Editing a nanobody against cysteinyl-tRNA synthetase

The target is cysteinyl-tRNA synthetase from Planctomycetia, possibly a single domain of it: MTTITEGALAFDFPEGWHAAKYDKWIFYLNHFQNVFGGAKGVDILAINPNRHLWLIEVKDYRARPRQKARQLVEEVAIKVRDSLAGLAAARLRATDSDEVKMANRALSCRDMKVVLHLEQPIKPTRLHPIEDVSKLIQKLKQLLRAIDFHPRVTNRSEGNQFGWEVREV

The starting nanobody, numbered sequentially along its chain: QVQLQESGGGLVQAGGSLRLSCAASGSIGKIYLMGWYRQAPGKLRELVAAINSRGITVYADSVKGRFTISRDNAKNTVYLQMNSLKAEDTAVYYCNAIAGTIYDTREYWGQGTQVTVSS

Computed backbone of the complex, before any changes:
């Protein structure tokens, strides 16, 4: 079992998965975090036993103001695209051999899946309305159609349909 | 689990130097990445420097040439030599460690140490 922490959440991947916190790769920190004014990459990469690449972005708005829906979906789309470009670059140019191996493994996958893991407040307010998940999915599909025709938005309360478990830490 | 103990913070005049240390202890396991982040009041936490188990380093542009990160793998300890300090370096400095490998990562944070640079 592999565990990746992201803020107040822990993502538990079963045996046979390969998962990495992509935004902590040395290659990412050297070339993406300090260039172009900020980080452009998803939080977690995961590869299941069937060689599906999962690109996972985590947003936890339970205690913080959320972005507008347009800004959120555009940010996710940019992070997904830049992660794929970063994997292609890391395959050839990363100096850490584990990062090269993971990049090669990711780029040899049979399919790509995009997940926005979104935690929203249980009780909406005028200042913190809950966004309609179906509308987020529709907007993500439009921006990501060449990558994943069926992007998903999920949370802890929907159960984990994708093969990993998420718990609060 | 891993516990991080920072030391070496304090008050220093501009142009001066400080050396921060962070020792990782607890559960036996490989520490893939160790580094330093800083946070000034009202600002987001930002990366200062990091070094992996193979000695590959990264620095924020604002500290390149002035700060040097180094690591003693046998002691699971990371050091940050901070030279030519400026007022804008004033912040709480947090040690960060990524235990395991890139395939099995757990992130840990220290409690922070204050660095104050006076004019």

All structures and outcomes here are computed predictions, not measurements.

Problem 1. Are the nanobody edits Y59R in CDR2 and N96W and D104Q in CDR3 likely to harm binding?

Solution. No, they are likely neutral. Neither this candidate nor the starting design docks convincingly, so there are no contacts to compare. The starting design remains the reference, the best design so far and the basis for the next candidate.

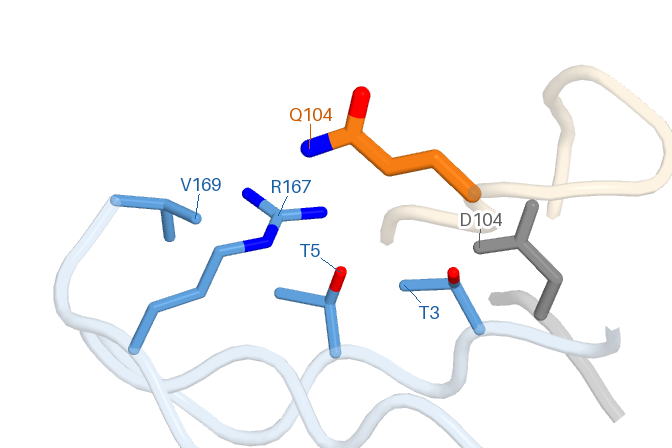
D104Q near target T3, T5, R167 and V169, with the old binder overlaid on the new pose (old side chain gray, new orange, target residues blue). Each close-up shows one of several predicted models, with close polar atoms joined by dashes; some don't hold up in repeat predictions, and the text doesn't count them.

Problem 2. What are R54K in CDR2 and I98L in CDR3 likely to do to binding?

Solution. Likely enhance it. The nanobody now settles into a defined position. K54 forms salt bridges with target D96 and D98 and a hydrogen bond to target S97, placing a positive charge on an acidic patch. L98 rests against target K24. This candidate cannot separate the two edits, and both enter the reference.

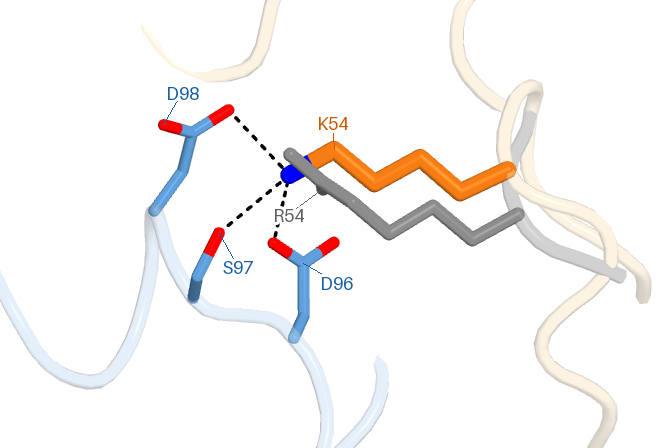
R54K beside target D96, S97 and D98.

Problem 3. Would N52R in CDR2, together with L98Q, tighten or loosen the grip on the target?

Solution. Loosen it greatly, according to the prediction. In the reference, N52 lies against target I26 and hydrogen-bonds to target D96, while L98 meets target K24. The candidate cannot be placed reliably. Either edit could be responsible, and neither is kept.

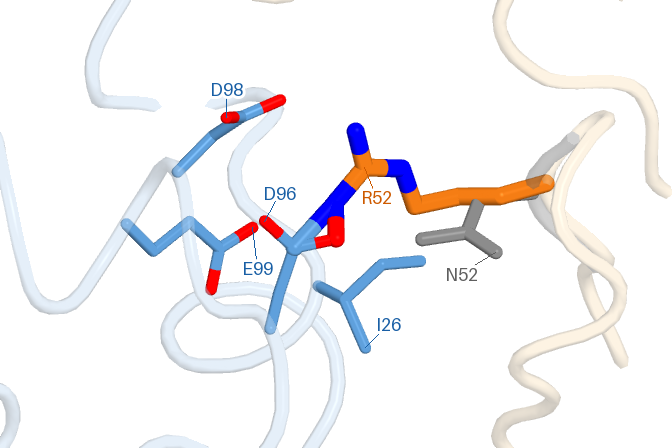
N52R with target I26, D96, D98 and E99.

Problem 4. Is N52R alone likely to be harmful to binding?

Solution. Yes, likely very harmful. It is enough to undo the docking, which leaves the effect of L98Q unknown. Although acidic residues lie nearby, arginine is probably too long for the spot where asparagine meets target I26 and D96. N52 stays.

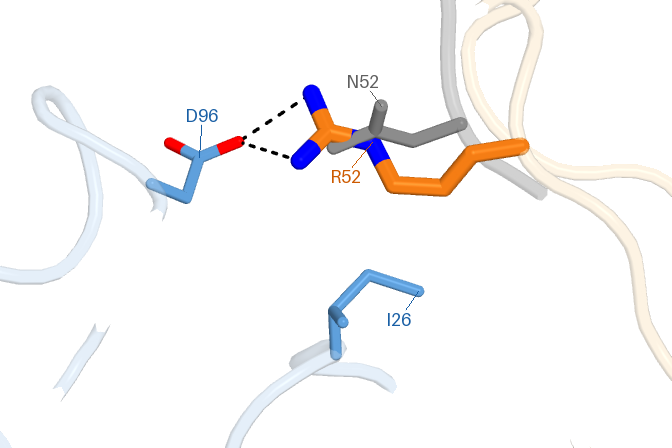
N52R next to target I26 and D96.

Problem 5. What is I102F, in CDR3, likely to do to binding?

Solution. Likely enhance it a great deal. I102 touches target W25, D98 and E99. Phenylalanine keeps those neighbors and also reaches target A20 and M102, suggesting that its ring fills a partly hydrophobic pocket more completely. Elsewhere, binder Y32 moves its hydrogen bond from target E99 to target D96, and binder L33 meets target K24, although binder E107 comes near the like-charged target E6. F102 joins the reference.

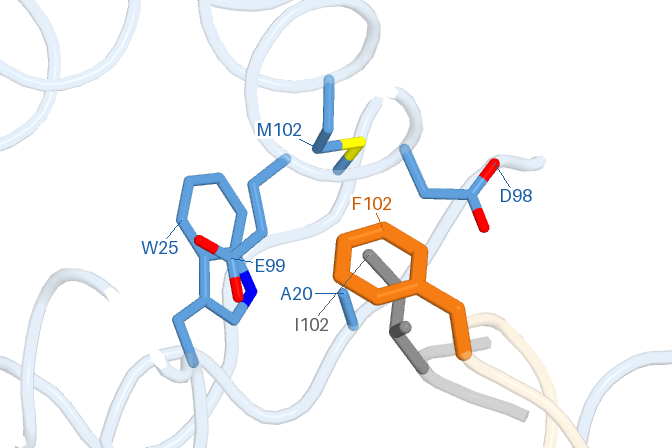
I102F among target A20, W25, D98, E99 and M102.

Problem 6. Would D104G tighten or loosen the grip?

Solution. It is predicted to tighten it. D104 leans on target T2 and hydrogen-bonds to the backbone of target T3. Glycine trades these contacts for a main-chain hydrogen bond with target A19, perhaps because it lets the loop bend more freely. G104 is carried forward.

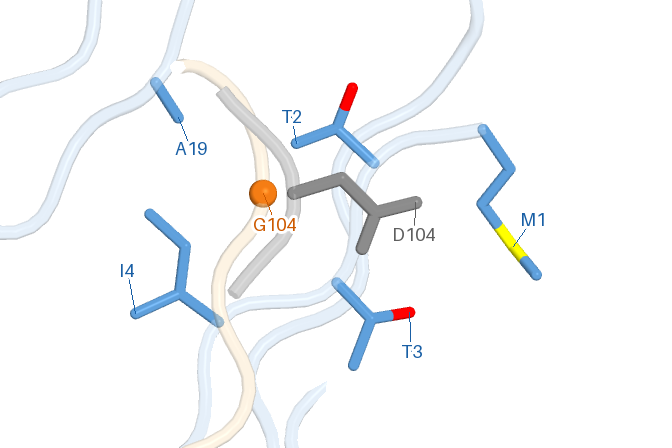
D104G with target M1, T2, T3, I4 and A19.

Problem 7. Are the CDR3 edits F102N and R106N likely to harm binding?

Solution. Yes, likely severely. N106 touches target T5 as arginine does, but the small, polar N102 makes no lasting contact with the target. Binder Y32 also loses its bond to target D96, and binder Y103 leaves target H18 and M102. The vacated pocket is the likelier cause, though the edits are not separated. Both are dropped.

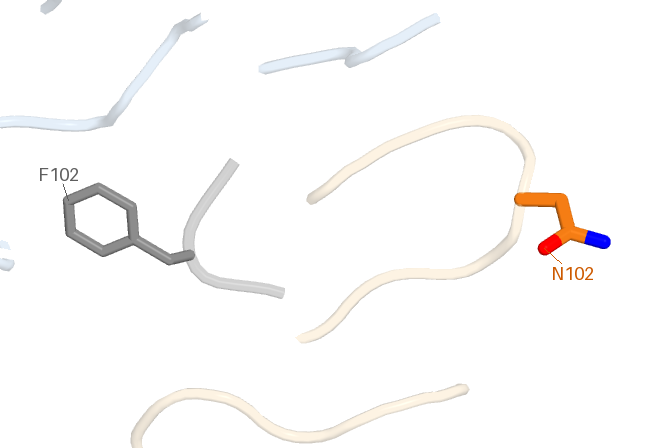
F102N, with the old binder overlaid on the new pose and no target residue near enough to draw.

Problem 8. What is A50W, in CDR2, likely to do to binding?

Solution. Likely diminish it sharply. A50 only grazes target L29, yet with tryptophan there the nanobody has no dependable placement. The gap is presumably too small for so bulky a ring. The reference keeps A50.

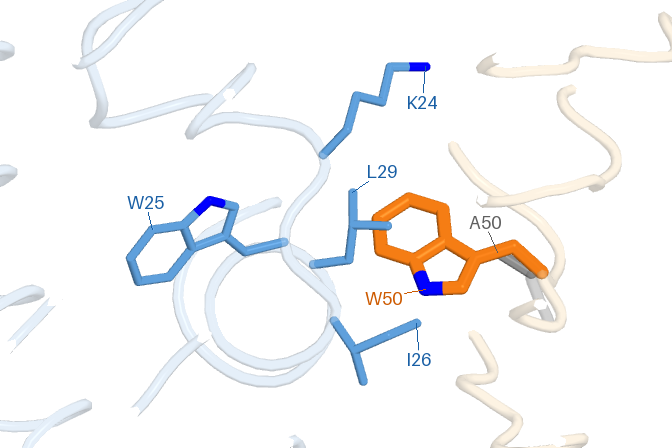
A50W overlaid on the earlier design's pose, with target K24, W25, I26 and L29.

Problem 9. Would T105N, in CDR3, tighten or loosen the grip?

Solution. Neither, likely. Both residues pair their backbone with that of target T3 and T5, a strand-like interaction that needs no particular side chain. The bond from binder G104 to target A19 disappears without evident cost. The reference keeps T105.

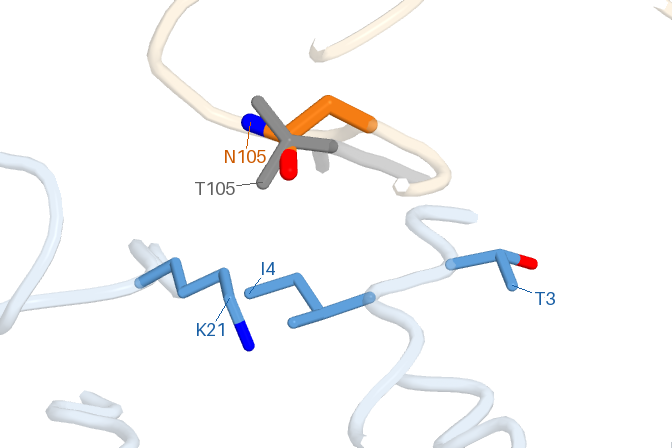
T105N alongside target T3, I4 and K21.

Problem 10. Is R106F likely to be harmful to binding?

Solution. No, likely neutral. Arginine lies on target T5, and phenylalanine covers target T3 as well, while binder G104 loses its bond to target A19. A positive charge appears unnecessary here, but the ring brings no net gain, so R106 remains.

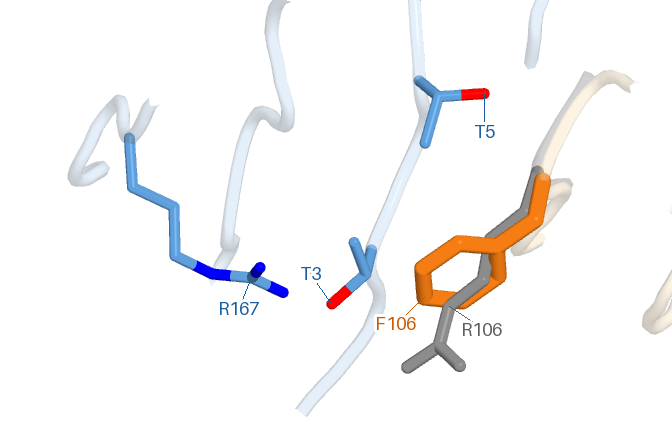
R106F with target T3, T5 and R167.

Problem 11. What are N52Y, T105D and E107S together likely to do to binding?

Solution. Likely diminish it greatly. No credible complex remains. Tyrosine may crowd the site of N52 at target I26 and D96. Aspartate adds a charge where CDR3 pairs with target T3 and T5, and serine cannot replace the salt bridge from E107 to target K24. The blame cannot be divided, and all three edits are discarded.

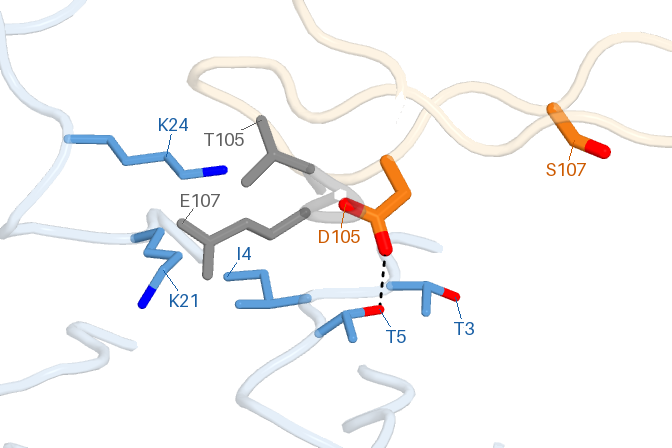
T105D and E107S near target T3, I4, T5, K21 and K24.

Problem 12. Would A50V, with Y103R in CDR3, tighten or loosen the grip?

Solution. It is expected to loosen it. V50 adds only a glancing contact with target I26 to the one with target L29. Y103 sits against target H18, A19 and M102, whereas arginine merely brushes target T2, I4, A19 and A20. Lost aromatic packing is a plausible cause, though valine may contribute. The reference is unchanged.

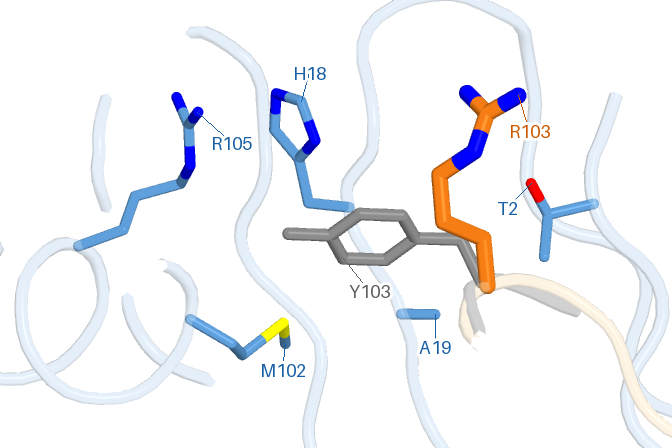
Y103R with target T2, H18, A19, M102 and R105.

Problem 13. Is F102Y likely to harm binding?

Solution. Yes, likely by a wide margin. Tyrosine adds just a hydroxyl, yet it holds none of phenylalanine's contacts steadily. The hydrogen bonds from binder Y32, N96 and G104 to target D96, K24 and A19, respectively, also vanish. The pocket may lack either room or a polar partner for the hydroxyl. F102 stays.

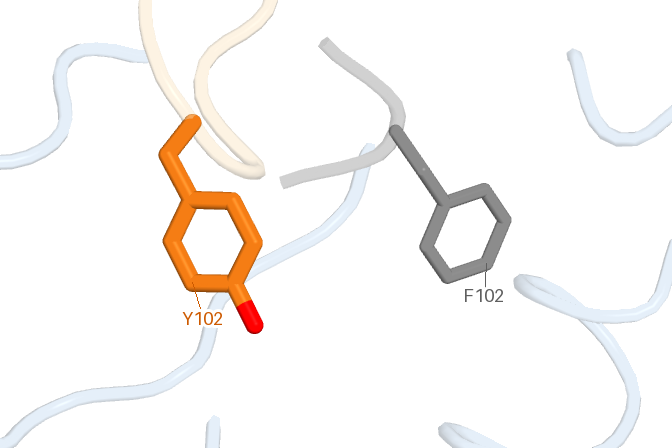
F102Y, with the old binder superimposed on the new pose and no target residue within drawing range.

Problem 14. What are G104D, T105N and R106Y likely to do to binding?

Solution. Likely enhance it. D104 recovers its contacts with target T2 and T3 in place of glycine's bond to target A19, and N105 preserves the backbone pairing. Y106 covers target T3 and T5 and hydrogen-bonds to target R167, a bond that F106 lacks. This may outweigh binder Y103 leaving target M102, but no single edit can be credited. All three enter the reference.

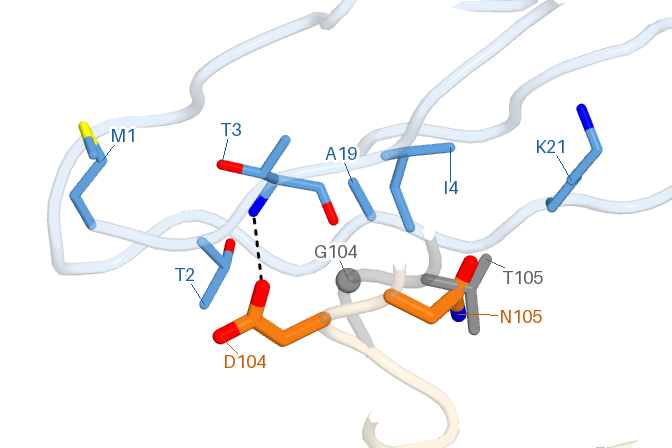
T105N and G104D with target M1, T2, T3, I4, A19 and K21.

Problem 15. Would K54D with L98I tighten or loosen the grip?

Solution. Loosen it, and the predicted loss is large. D54 gives up lysine's salt bridges to target D96 and D98 and its hydrogen bond to target S97, probably because the acidic patch repels it. I98 touches target K24 but loses leucine's contact with target K21. Either edit could matter, and neither is adopted.

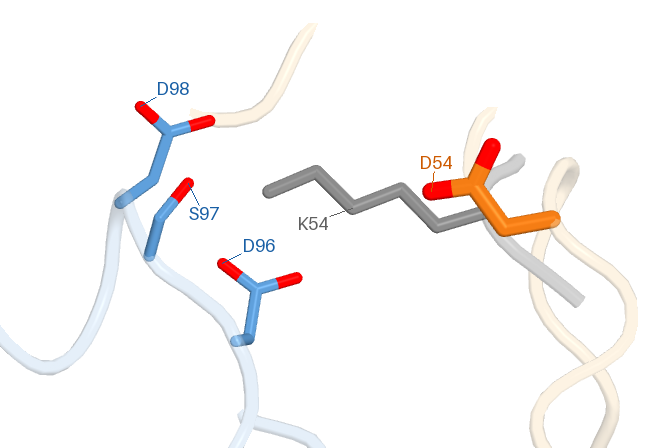
K54D beside target D96, S97 and D98.

Problem 16. Is N105T likely to be harmful to binding?

Solution. Yes, likely harmful. The backbone bonds to target T3 and T5 persist, so this residue's own contacts do not explain the result. Binder Y106, however, loses its bond to target R167. Asparagine may help position that tyrosine, which would fit T105N being neutral when its neighbor is R106. N105 is retained.

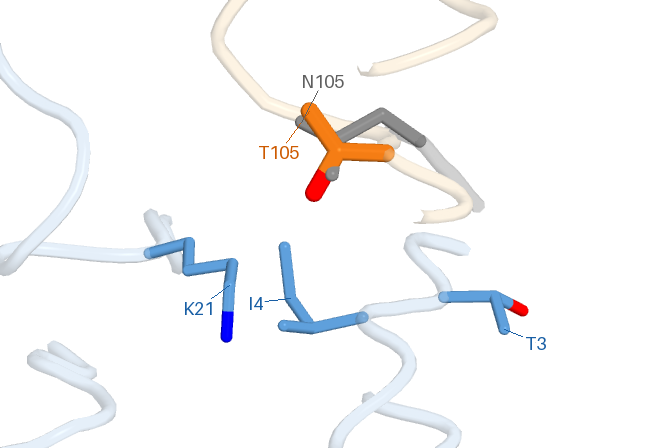
N105T alongside target T3, I4 and K21.

Problem 17. What is D104P likely to do to binding?

Solution. Likely diminish it severely. Aspartate's hold on target T2 and T3 gives way to faint contact with target T3 and I4. Binder F102 slips off target A20 and W25, and binder Y32 loses target D96. Since aspartate and glycine are both tolerated, proline's rigid backbone and missing amide hydrogen probably distort the loop. D104 stays.

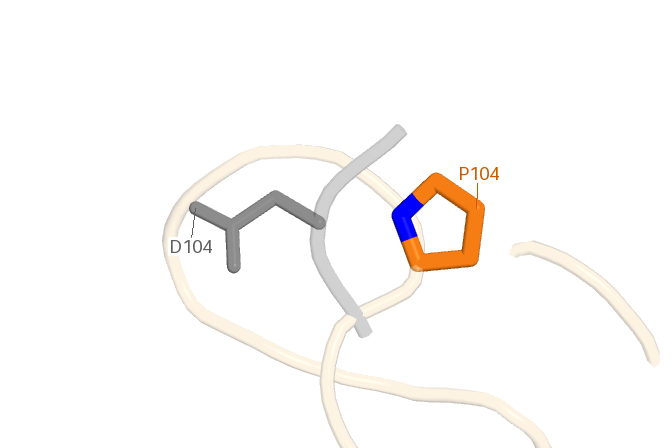
D104P, with the old binder overlaid on the new pose and no target residue close enough to show.

Problem 18. Would L98I alone tighten or loosen the grip?

Solution. Loosen it greatly, by prediction. Isoleucine keeps target K24 but loses target K21. Further along, binder N105 loses its backbone bond to target T5, and binder Y106 its bond to target R167. Branching closer to the backbone may shift CDR3 out of alignment. L98I could therefore account for much of the result in Problem 15, leaving the cost of K54D uncertain. L98 is kept.

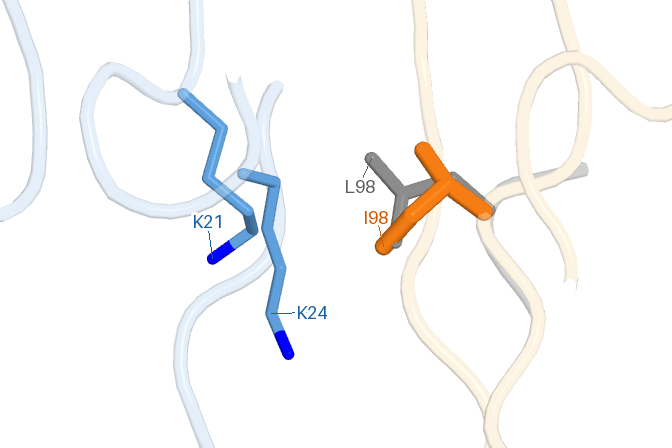
L98I against target K21 and K24.

The best design overall is the candidate from Problem 14. It carries R54K, I98L, I102F, T105N and R106Y, has a confidently modelled interface, and is predicted to bind far better than the start.

Its sequence: QVQLQESGGGLVQAGGSLRLSCAASGSIGKIYLMGWYRQAPGKLRELVAAINSKGITVYADSVKGRFTISRDNAKNTVYLQMNSLKAEDTAVYYCNALAGTFYDNYEYWGQGTQVTVSS

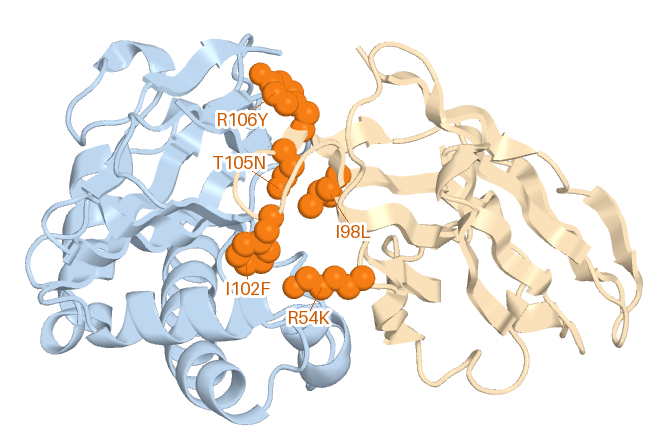
The final complex, with the target pale blue, the binder pale orange and the side chains that differ from the start as orange spheres.

The predictions favor a binder whose CDR3 carries most of the interface. They favor phenylalanine at 102, in the pocket lined by target A20, W25 and M102, and leucine at 98, against target K21 and K24. Binder D104, N105 and Y106 do best as a set, running along the target strand from T2 to T5 and reaching target R167. An aromatic residue at binder 103 and an acid at binder 107 also look useful, though neither is tested alone. In CDR2, the predictions favor a small residue at 50, asparagine at 52 and, less certainly, lysine at 54 facing target D96 and D98.

The changes they disfavor in the binder are bulky side chains at 50 or 52, polar groups at 102, isoleucine at 98, proline at 104 and probably a negative charge at 54.